User: The target is astrocytic phosphoprotein PEA-15 from Pongo abelii.

Target sequence: MAEYGTLLQDLTNNITLEDLEQLKSACKEDIPSEKSEEITTGSAWFSFLESHNKLDKDNLSYIEHIFEISRRPDLLTMVVDYRTRVLKISEEDELDTKLTRIPSAKKYKDIIRQPSEEEIIKLAPPPKKA

Starting minibinder: GSLRERLRRLFEKRRRKGYDLSDEDFEYYLEYAEEVRRNPSRRNELAREYWSKNFDKKYEKYSEEDRRAQIRIFVIMKREIDRIVDELLAQ

Reply: All structures here, and all gains or losses in binding, are computed rather than measured.

User: Is the binder's I71F, I76L variant expected to keep, gain or lose binding?

Reply: It is likely to gain binding, and becomes the parent for the next step. Both substitutions lie in helix 4. I71 rests on target R71 and P73, while F71 also reaches target E68 and L76. Position 76 touches target L95 either way. The larger ring plausibly covers its patch better, but the pose shifts and neither substitution is tested alone.

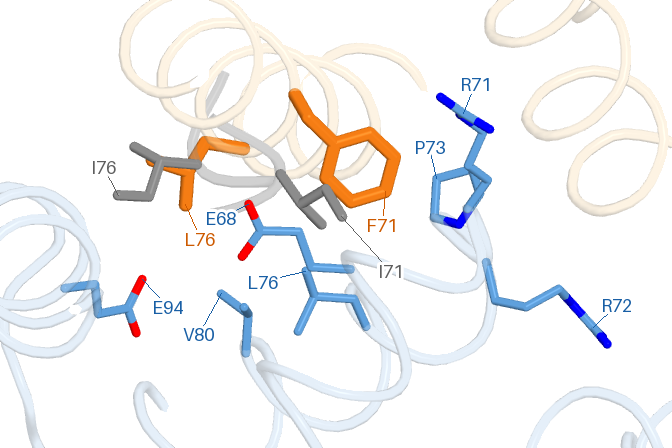
I71F and I76L near target E68, R71, P73 and L76, with old side chains gray, new ones orange and target residues blue. These views use one predicted model apiece and draw its polar contacts as dashes; the discussion ignores those that don't recur across predictions.

User: Is E24R, D56E, L76I expected to enhance or reduce affinity?

Reply: It is expected to reduce it, with some doubt, so the parent stays. In helix 2, E24 has no steady contact, whereas R24 pairs with target E119 but nears the like-charged target R113. In helix 3, E56 keeps the salt bridge to target R71, and binder I76 still meets target L95. The shifted pose loses salt bridges to target E68 and E92, which may outweigh the gains.

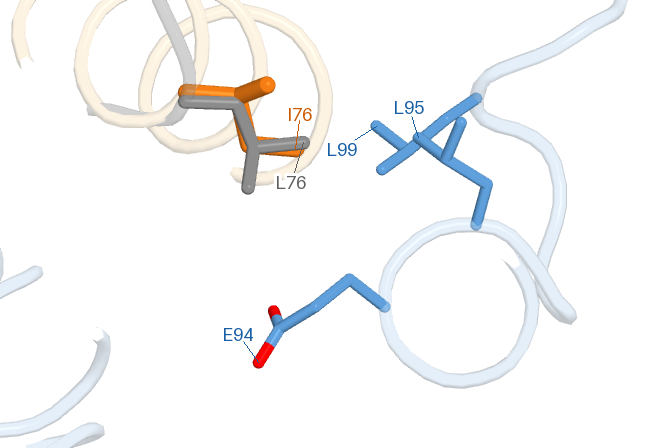
L76I near target E94, L95 and L99, with the old binder laid onto the new pose.

User: Describe how K17R, N44Y, R72E binds compared with the parent.

Reply: It is predicted to bind far more weakly and is dropped. In the parent, K17 in helix 1 pairs with target E92, N44 in helix 3 touches target D74, and R72 in helix 4 pairs with target E68. The variant cannot be placed reliably. A glutamate facing target E68 could be repelled, though the other substitutions may share the blame.

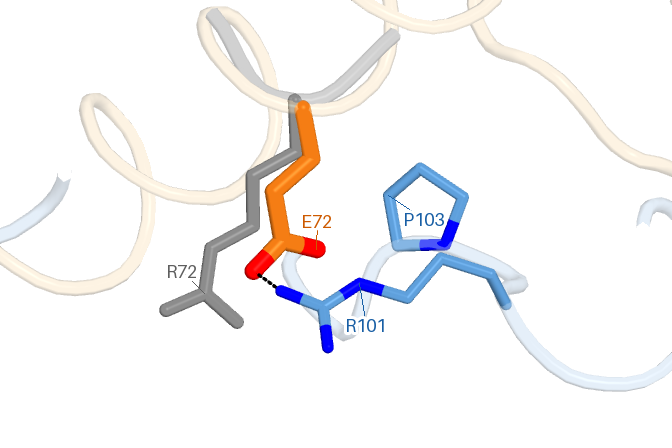
R72E with target R101 and P103, the old binder overlaid on the new pose.

User: Should R14E, Y19W, D56E bind worse than the parent?

Reply: No, it is predicted to bind about the same, and the parent stays. Position 14 in helix 1 loses its salt bridge to target E91. Loop residue 19 moves from target L95 to the stretch from T100 to P103, while binder E56 still pairs with target R71. Losses and gains may cancel.

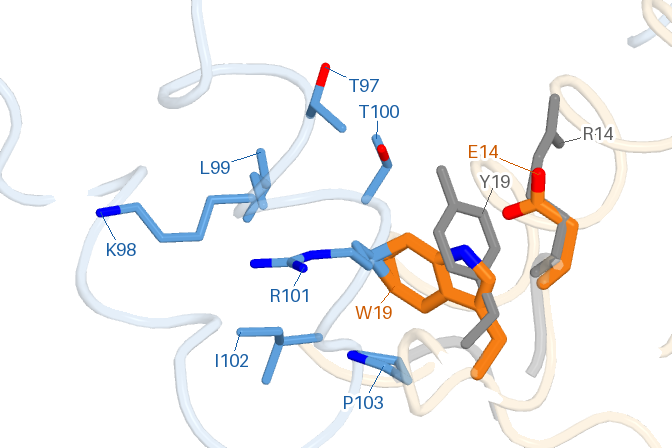
Y19W and R14E with target T97 through P103, the old binder overlaid on the new pose.

User: After Y19K, K57D, F71V, how well does the binder bind?

Reply: Far less well, by prediction, so these are discarded. No reliable pose emerges. The parent's Y19 touches target L95, its F71 spans the patch around target P73, and its K57, in helix 3, has no steady partner. Valine may be too small for that patch, but its effect is not isolated.

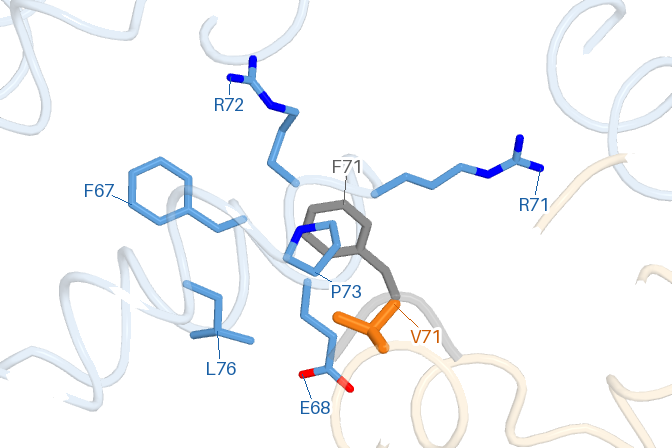
F71V near target F67, E68, R71, P73 and L76.

User: Is Y19W alone expected to keep, gain or lose binding?

Reply: It is likely to keep it, leaving the parent unchanged. Either ring lies against target L95, so the larger one seems to add little here.

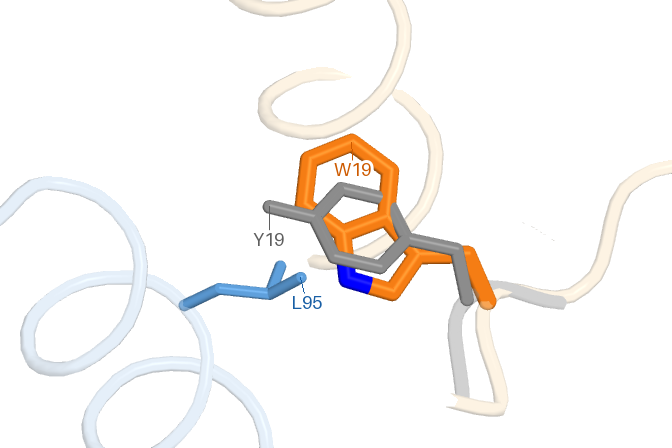
Y19W beside target L95, with the old binder laid onto the new pose.

User: Is D66E, I73K expected to enhance or reduce affinity?

Reply: Neither is expected, and the parent stays. Both sit in helix 4. Position 66 has no steady partner with either acid, and position 73 only grazes target L95, plus T100 as lysine. Such marginal contact may explain the tolerance.

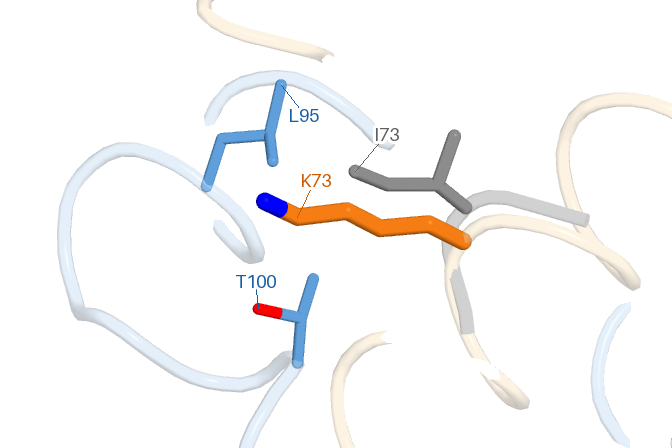
I73K near target L95 and T100.

User: Describe how Y19N binds compared with the parent.

Reply: It is predicted to bind more tightly and becomes the parent. The loop trades tyrosine's contact with target L95 for a hydrogen bond from the small amide to target T97. As the pose shifts, binder R72 bonds to the backbone of target D96 and binder D66 meets target L99, though salt bridges to target E92 and R71 go. The gain belongs to this substitution, but may work through the repositioning.

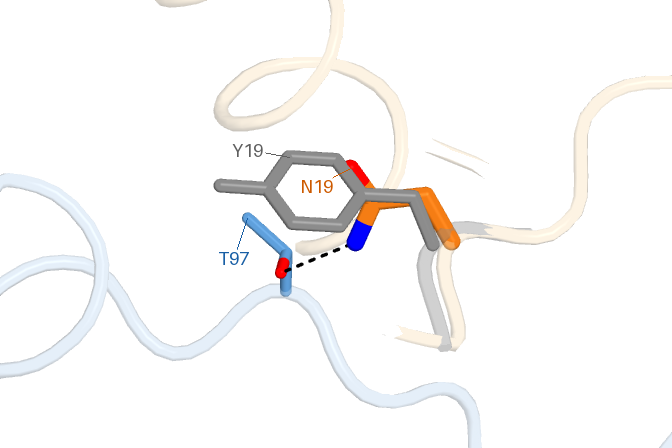
Y19N beside target T97, with the old binder laid onto the new pose.

User: Should K17R, R72W, K78L bind worse than the parent?

Reply: No, it is predicted to bind slightly better, and all three carry forward. Position 17 exchanges contact with target E92 for a salt bridge to D96. W72 gives up arginine's salt bridge to target E68 but hydrogen-bonds to it and lies against target L76 and V80. In helix 4, K78 contacts target D74 and T77, whereas L78 only brushes T77. Tryptophan may suit a site where an acid borders nonpolar residues, though its share of the gain is unknown.

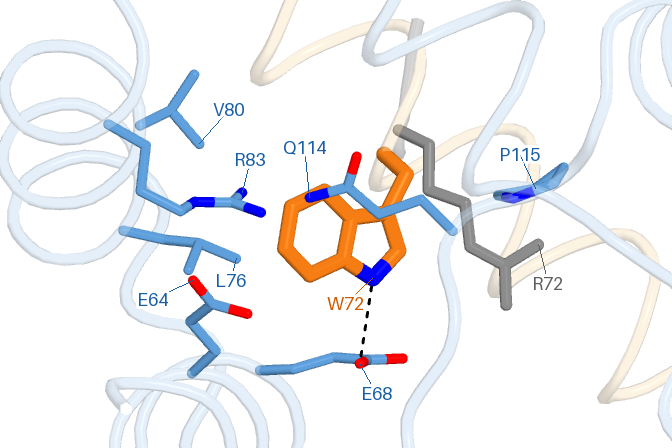
R72W near target E64, E68, L76 and V80, the old binder overlaid on the new pose.

User: After F71Y, E80Y, how well does the binder bind?

Reply: It is modelled to bind far less well, so the parent stays. Y71 keeps target E68 and P73 but loses target L76. Further along helix 4, Y80 replaces a like-charge encounter with target E91 by a hydrogen bond to D96, which looks harmless. A hydroxyl may fit poorly at position 71, but either substitution could be responsible.

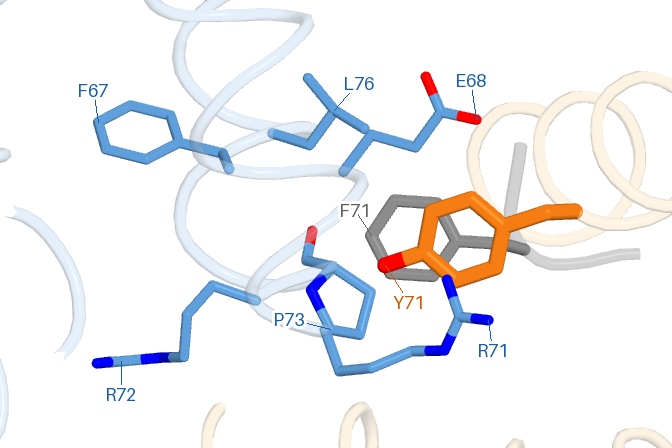
F71Y near target F67, E68, P73 and L76.

User: Is N19W, D66E expected to keep, gain or lose binding?

Reply: It is likely to gain slightly, and becomes the parent. N19 by now only skims target L95, while W19 rests on target E92 and L95. Binder E66 reaches target K106, where D66 has no partner. Binder R14 and R17 also gain salt bridges to target E92, and R17 to D93. Both new residues appear in earlier neutral steps, so their value seems to depend on context.

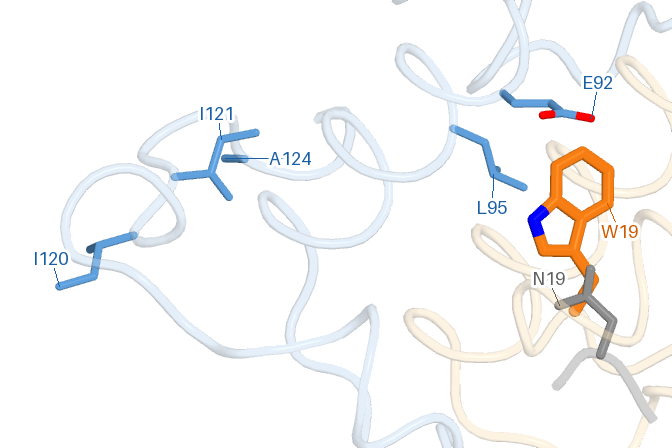
N19W near target E92, L95, I120, I121 and A124.

User: Is R17K, W19Y, E49L expected to enhance or reduce affinity?

Reply: It is expected to reduce it slightly and is not kept. R17 pairs with target E92, D93 and D96 and bonds to the E92 backbone, while K17 pairs with target E91 and E92. Y19 keeps target L95 and hydrogen-bonds to E91. Position 49, in helix 3, has no steady contact either way. Arginine's broad charged group may serve this acidic cluster better.

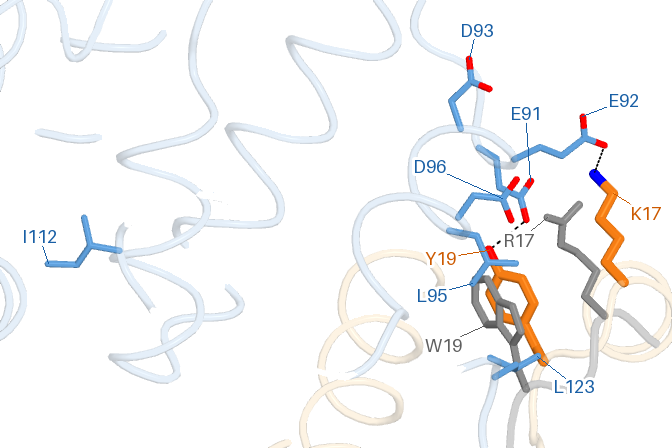
R17K and W19Y near target E91, E92, D93, L95 and D96.

User: Describe how A47Y, A69Q binds compared with the parent.

Reply: It is predicted to bind far more weakly, so both alanines stay. In helix 3, Y47 adds target T77 to alanine's contact with D74. In helix 4, Q69 bonds to the backbone of target L99, which A69 hardly reaches. These added contacts do not explain the loss. Extra bulk may displace the binder, since its K13 and R17 lose salt bridges to target E92 and D93, respectively.

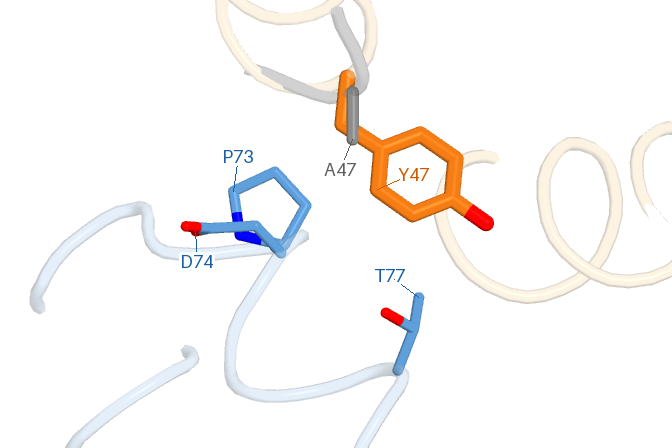
A47Y near target P73, D74 and T77.

User: Should N44T, R68M bind worse than the parent?

Reply: No, predicted binding is about the same, and the parent stays. T44 preserves the hydrogen bond to target N14 and the contact with D74. In helix 4, M68 loses the salt bridge to target E68 but lies against it and target R71, suggesting that this charge pair is replaceable.

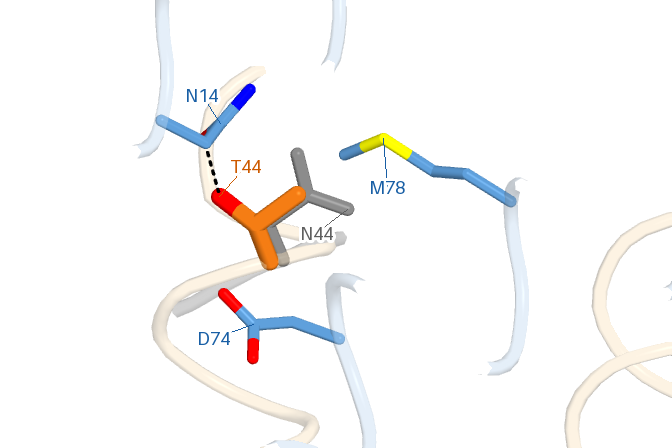
N44T near target N14, D74 and M78.

User: After W19I, N44H, how well does the binder bind?

Reply: It is expected to bind about as well as before, and neither is kept. I19 only grazes target L95 and K106, losing tryptophan's packing. H44 keeps the hydrogen bond to target N14, adds one to D74 and touches M78. One change may offset the other.

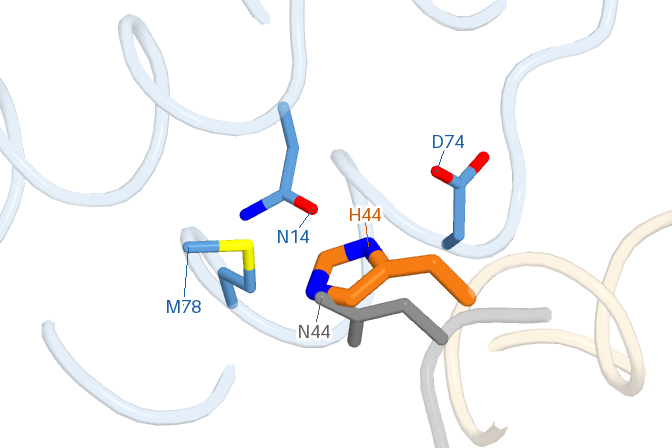
N44H near target N14, D74 and M78.

User: Is K61G, A69M expected to keep, gain or lose binding?

Reply: It is likely to keep it, and the parent stays. Loop position 61 has no steady partner before or after. M69 settles against target L99, while binder K13 and R14 lose salt bridges to target E92. Position 69 apparently has room for a longer side chain, without clear benefit.

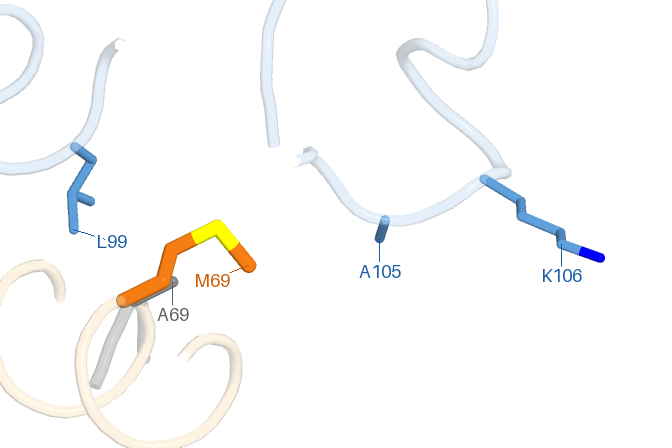
A69M near target L99, A105 and K106.

User: Which design is best overall?

Reply: The one carrying K17R, Y19W, D66E, I71F, R72W, I76L and K78L, which is predicted to bind far better than the start, with a confidently modelled interface.

Final sequence: GSLRERLRRLFEKRRRRGWDLSDEDFEYYLEYAEEVRRNPSRRNELAREYWSKNFDKKYEKYSEEERRAQFWIFVLMLREIDRIVDELLAQ

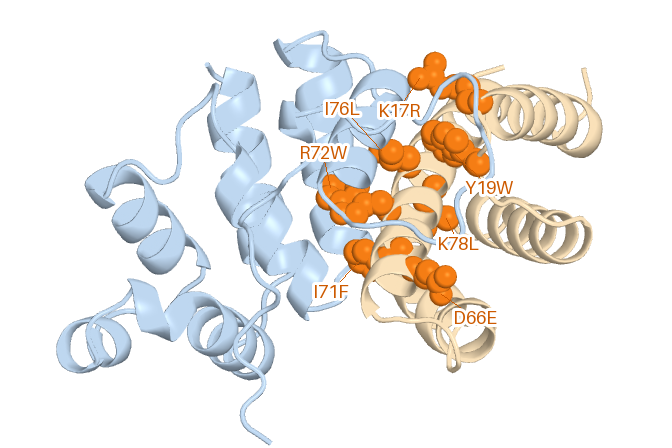
The final complex, with the target pale blue, the binder pale orange and side chains that differ from the start as orange spheres.

User: What does this target want from a binder?

Reply: The predictions favor a largely nonpolar face on helix 4. Binder F71, F74 and V75 gather around target P73, W72 spans target E68, L76 and V80, and binder L76 meets target V80 and L95. Around this core they favor positive side chains facing acids: binder K13, R14 and R17 at the target's E91 to D96 stretch, R48 at target D74, and R79 at target D81 and E91.

Binder position 44 accepts several polar side chains that bond to target N14, and the preference at position 19, asparagine or tryptophan, depends on context. The predictions argue against valine or tyrosine at binder position 71, an acid at 72 and a large ring at 47, though each warning is inferred from a step with more than one substitution.